# Mutating a minibinder against a Terrabacteria carbohydrate-binding protein

Target, a carbohydrate-binding protein from the Terrabacteria group (possibly a single domain): MVPTTYEAELGTVNRAIIYKSGKASNGAYVGGIDYSDSYVDFYVDAPAAGTYTMTIRYANGTGENSTHLLGYNGGPWQTVTYPPTEGWGKFATITVPGINLNAGQNIIRLNKGSTGYAELDCISFDF

Starting minibinder: RLSNDVLYAAQRIPGVAIVPEDDGRVAFYANSDEAALALRRVLIDHGVLTEHAAREVFAEAYENPDPEGRVRISEETIERYRQ

All structures and binding effects here are calculated predictions that would take experiments to confirm.

## Step 1: Val19 to Trp

Val19 to Trp, in the binder's first strand, raises predicted affinity. Valine only grazes target Lys20, whereas tryptophan lies against both Lys20 and Ser21. Its broad ring probably covers surface that valine cannot reach, outweighing a lost contact between binder Pro20 and target Tyr29. Trp19 enters the baseline, the best design so far, on which each new mutation is made.

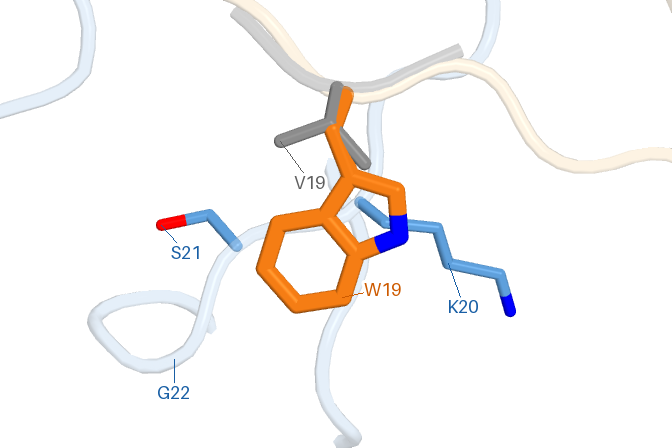
Val19 to Trp beside target Lys20, Ser21 and Gly22, with the old side chain gray, the new one orange and target residues blue. In every panel, a dashed line is a polar contact in that particular model; only those that persist from model to model count as bonds in the text.

## Step 2: Ile18 to Val

Shortening binder Ile18 to Val is strongly disfavored by the calculation. Both residues rest on target Tyr19 and form a backbone hydrogen bond with target Lys20, and the variant even gains a bond from binder Tyr8 to the backbone of target Arg15. These contacts do not explain the drop. Ile18 stays.

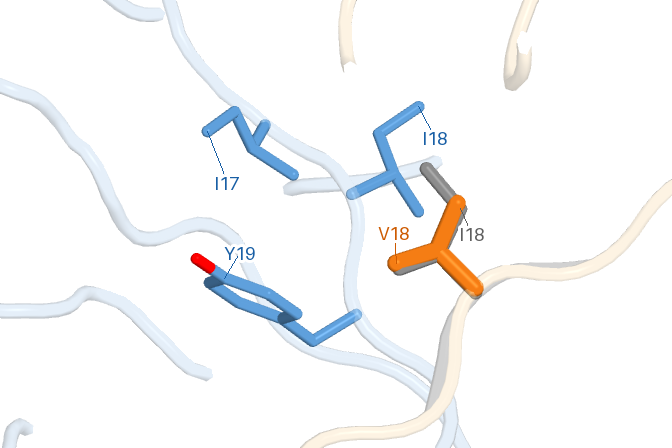
Binder Ile18 to Val, with target Ile17, Ile18 and Tyr19.

## Step 3: Asn4 to Ile

With Asn4 changed to Ile in the binder's first helix, the modelled interface deteriorates. Asparagine hydrogen-bonds to target Tyr35. Isoleucine gives that up and leans on target Ile17, as binder Gln11 now does too. The added packing apparently cannot replace the polar contact, and the baseline keeps Asn4.

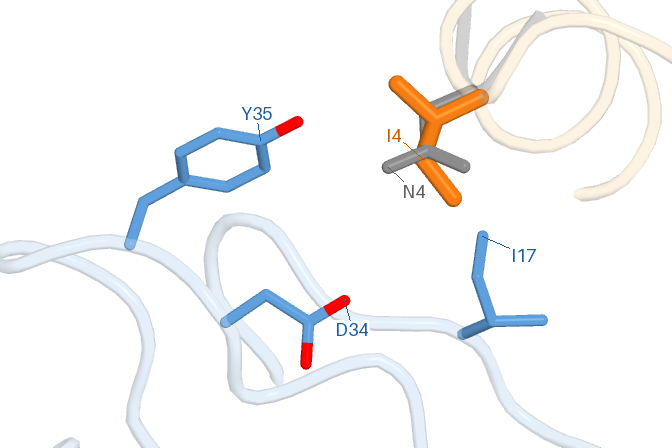
Asn4 to Ile near target Ile17, Asp34 and Tyr35.

## Step 4: Leu7 to Trp

Leu7 to Trp is predicted to be severely damaging. In the baseline, this helix leucine makes a hydrophobic contact with target Ile17. The variant has no reliable bound arrangement, so its contacts cannot be read, but the large ring may not fit between helix and target. Leucine remains.

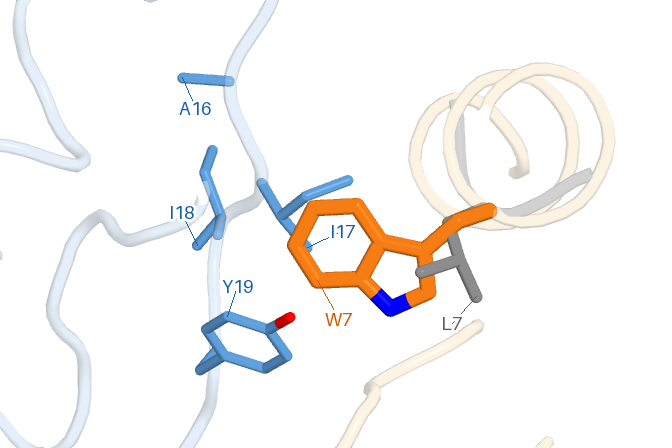
Leu7 to Trp, overlaid on the baseline pose beside target Ala16, Ile17, Ile18 and Tyr19.

## Step 5: Gln11 to Leu

Predicted affinity is far lower when Gln11 becomes Leu. From the first helix, glutamine hydrogen-bonds to the backbone of target Ala16 and Ile18. A leucine side chain can make neither bond, which plausibly explains why the binder can no longer be placed with confidence. Gln11 is retained.

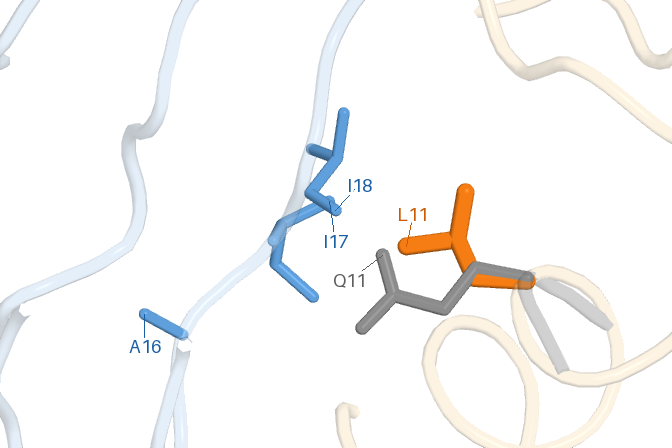
Gln11 to Leu, superposed on the baseline pose with target Ala16, Ile17 and Ile18.

## Step 6: Asn4 to Gln and Tyr8 to Leu

Together, Asn4 to Gln and Tyr8 to Leu improve the modelled interface. Gln4, one carbon longer, exchanges the hydrogen bond to target Tyr35 for one to the backbone of target Gly32, and it lies against Ile17 and Tyr35. Leu8 keeps tyrosine's contacts with target Arg15 and Ile17 but not with Ala16. Binder Gln11 also settles against Ile17.

The helix may now fit more closely around target Ile17, though this step cannot divide the credit between the mutations. Both join the baseline.

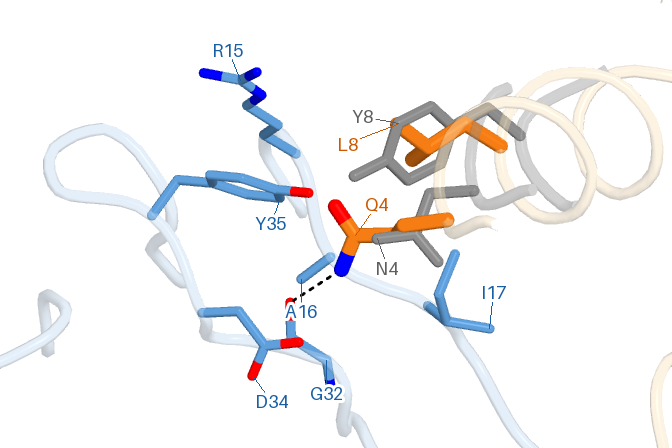
Asn4 to Gln and Tyr8 to Leu, with target Arg15, Ala16, Ile17, Gly32, Asp34 and Tyr35.

## Step 7: Gln4 to Glu

Gln4 to Glu is expected to hurt badly, and no convincing complex emerges. Glutamate has nearly the shape of glutamine, but it is negatively charged and cannot donate a hydrogen bond. It may therefore lose the bond to the target's Gly32 backbone and be repelled by nearby target Asp34. The baseline is unchanged.

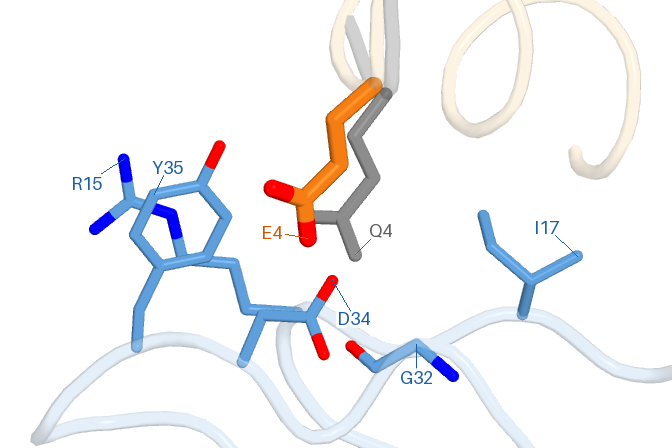
Gln4 to Glu, laid onto the baseline pose near target Ile17, Gly32, Asp34 and Tyr35.

## Step 8: Gln11 to Tyr

The calculation heavily disfavors Gln11 to Tyr, leaving the binder's placement uncertain. Glutamine touches target Ile17 while bonding to the backbone on either side of it. Tyrosine has a polar hydroxyl, but at the end of a rigid ring it is unlikely to reproduce the amide's two bonds. Gln11 stays.

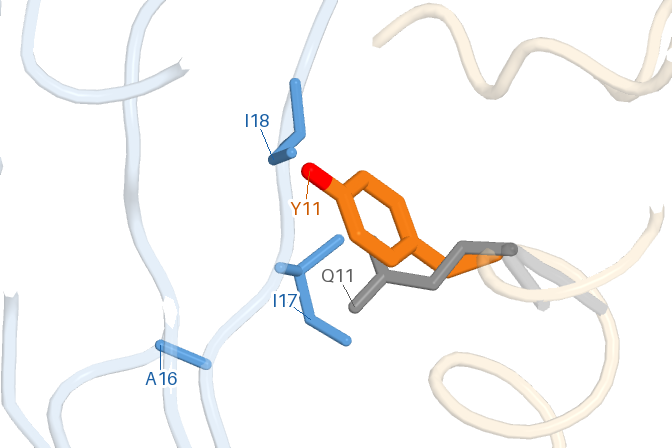
Gln11 to Tyr, overlaid on the baseline pose with target Ala16, Ile17 and Ile18.

## Step 9: Gln4 to Val and Gln11 to Met

Combining Gln4 to Val with Gln11 to Met sharply lowers predicted affinity. Both amides give way to nonpolar side chains that cannot bond to the backbone of target Gly32, Ala16 or Ile18, and no dependable pose remains. Either loss could be responsible, and neither mutation is kept.

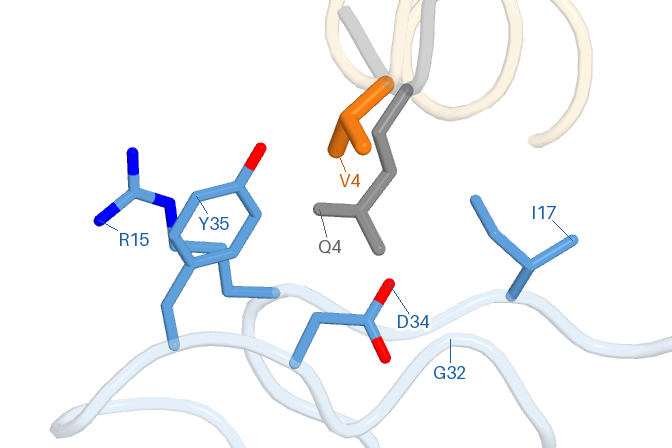
Gln4 to Val, placed on the baseline pose near target Ile17, Gly32, Asp34 and Tyr35.

## Step 10: Leu8 to Ile

Leu8 to Ile is predicted to be tolerated, with essentially no change. Isoleucine meets target Arg15 and Ile17 just as leucine does, suggesting that this site accepts either branching pattern. With nothing gained, Leu8 stays in the baseline.

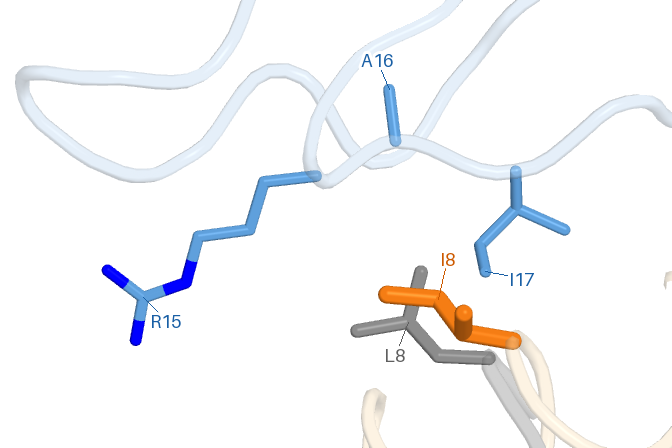
Leu8 to Ile beside target Arg15, Ala16 and Ile17.

## Step 11: Pro20 to Trp

Pro20 to Trp, in the binder's first strand, is predicted to be advantageous. In the current baseline, proline sits against target Tyr19 and Tyr29. Tryptophan keeps both contacts, extends to target Trp88 and hydrogen-bonds to its backbone. It also forms a backbone hydrogen bond with target Lys20, and in the adjoining binder loop Asp22 gains a salt bridge with target Lys23.

Two effects probably combine: the large ring suits this aromatic patch, and replacing proline supplies a backbone NH for strand pairing. Trp20 is carried forward.

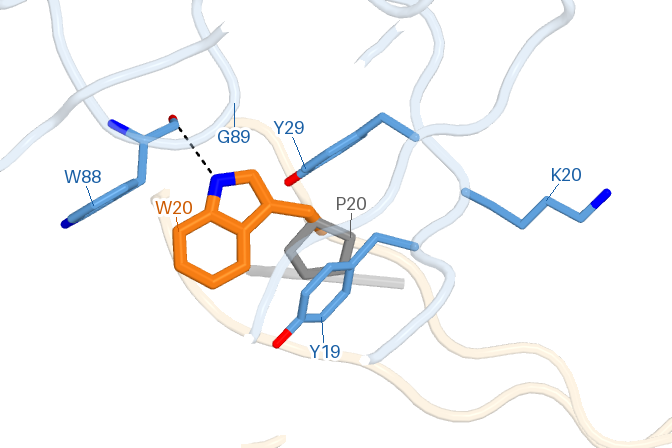
Pro20 to Trp among target Tyr19, Lys20, Tyr29, Trp88 and Gly89.

## Step 12: Leu7 to Ile

The modelled interface deteriorates drastically with Leu7 to Ile. Leucine rests on target Ile17, but its isomer yields no trustworthy pose. Since size and hydrophobicity are the same, shape is the likely issue: isoleucine branches closer to the backbone and may fit this helical site poorly. Leu7 is retained.

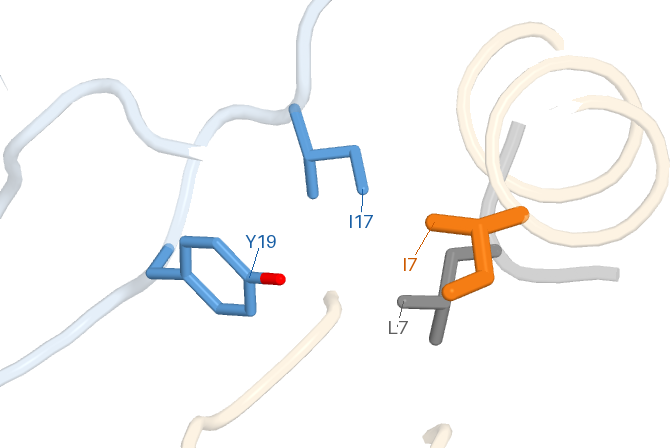
Leu7 to Ile beside target Ile17 and Tyr19.

## Step 13: Gln11 to Met

Gln11 to Met, now on its own, is strongly disfavored by the calculation, with no credible binding arrangement. Methionine is flexible and similar in length to glutamine, but lacks the amide that bonds to target Ala16 and Ile18. Along with the leucine and tyrosine variants, this points to the amide as the key feature. This mutation alone could also account for step 9. Gln11 remains.

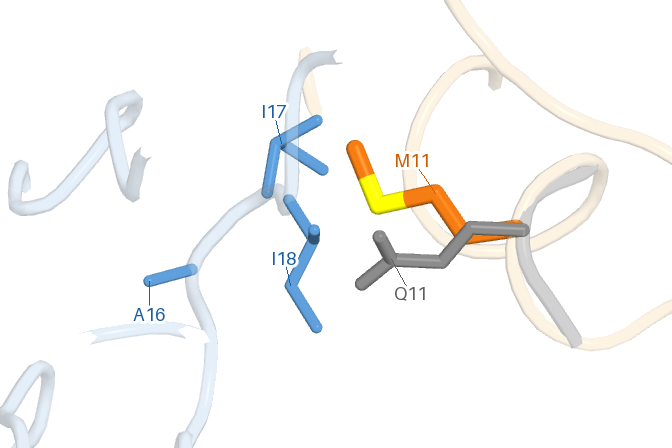
Gln11 to Met, superposed on the baseline pose with target Ala16, Ile17 and Ile18.

## Step 14: Leu8 to Tyr

Returning Leu8 to Tyr gives lower predicted affinity. Tyrosine keeps the contacts with target Arg15 and Ile17, adds Ala16 and hydrogen-bonds to the Arg15 backbone, so the contacts offer no explanation for the decline. The result suggests that leucine contributed in step 6, although the baseline has since changed. Leu8 stays.

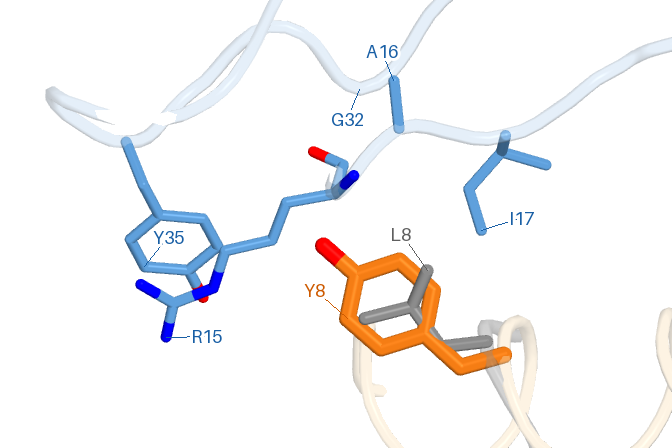
Leu8 to Tyr, with target Arg15, Ala16, Ile17, Gly32 and Tyr35.

## Step 15: Trp19 to Ile

Trp19 to Ile is expected to hurt considerably. Where tryptophan covers target Lys20 and Ser21, isoleucine only brushes target Tyr19 and Lys20. Binder Trp20 also loses its backbone bond with Lys20 and its contact with target Tyr29, and the salt bridge from binder Asp22 to target Lys23 disappears. The ring at position 19 seems to help seat this whole stretch, and it is kept.

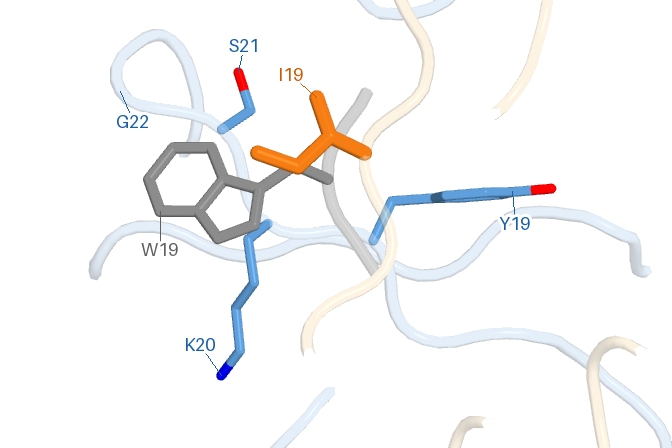
Trp19 to Ile near target Tyr19, Lys20, Ser21 and Gly22.

## Step 16: Trp19 to Gln

Predicted affinity falls with Trp19 to Gln, though less than with isoleucine. Glutamine lies along target Lys20 and hydrogen-bonds to its backbone, while binder Val26 gains a contact with target Tyr19. The contact with target Ser21 is lost, however. A long polar side chain appears to replace the broad ring only in part, so Trp19 remains.

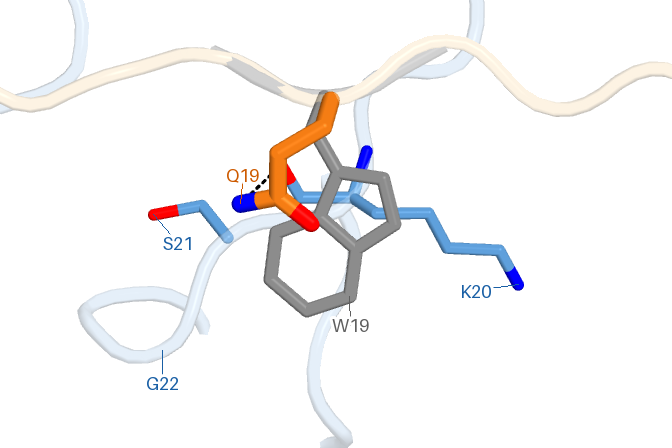
Trp19 to Gln beside target Lys20, Ser21 and Gly22.

## Step 17: Gln4 to Glu and Leu7 to Ala

Pairing Gln4 to Glu with Leu7 to Ala is predicted to be highly damaging, and the pose is again uncertain. Glutamate replaces the amide bonded to target Gly32, while alanine removes most of a side chain that touches target Ile17. Glu4 alone was strongly disfavored in step 7, so alanine's own effect is unknown. Neither is adopted.

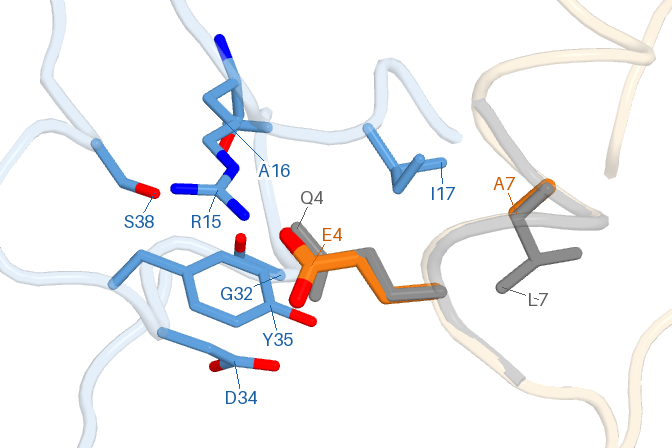
Gln4 to Glu and Leu7 to Ala, overlaid on the baseline pose near target Ile17, Gly32, Asp34 and Tyr35.

## The final design

The best design is the baseline from step 11, carrying Asn4 to Gln, Tyr8 to Leu, Val19 to Trp and Pro20 to Trp. Its interface is modelled with confidence, and its predicted affinity is far higher than that of the starting design.

Final minibinder: RLSQDVLLAAQRIPGVAIWWEDDGRVAFYANSDEAALALRRVLIDHGVLTEHAAREVFAEAYENPDPEGRVRISEETIERYRQ

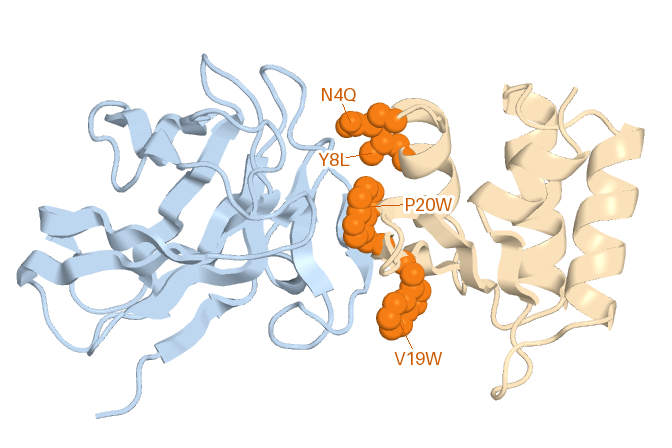
The whole final complex, with the target pale blue, the binder pale orange and side chains that differ from the start as orange spheres.

## What this target wants from a binder

The predictions favor a helix that surrounds target Ile17 with two leucines and two amides. Binder Gln4 and Gln11 combine packing with hydrogen bonds to the target backbone, at Gly32 for the first and Ala16 and Ile18 for the second. Position 7 prefers leucine, while position 8 accepts leucine or isoleucine.

Along the binder's strand, they favor Ile18 against target Tyr19, a tryptophan at 19 over target Lys20 and Ser21, and another at 20 against target Tyr19, Tyr29 and Trp88. Backbone bonds to target Lys20 and a salt bridge from binder Asp22 to target Lys23 complete the modelled interface.

The calculations argue against glutamate or isoleucine at binder position 4, tryptophan or isoleucine at 7, tyrosine at 8, loss of the amide at 11, valine at 18, smaller side chains at 19 and proline at 20.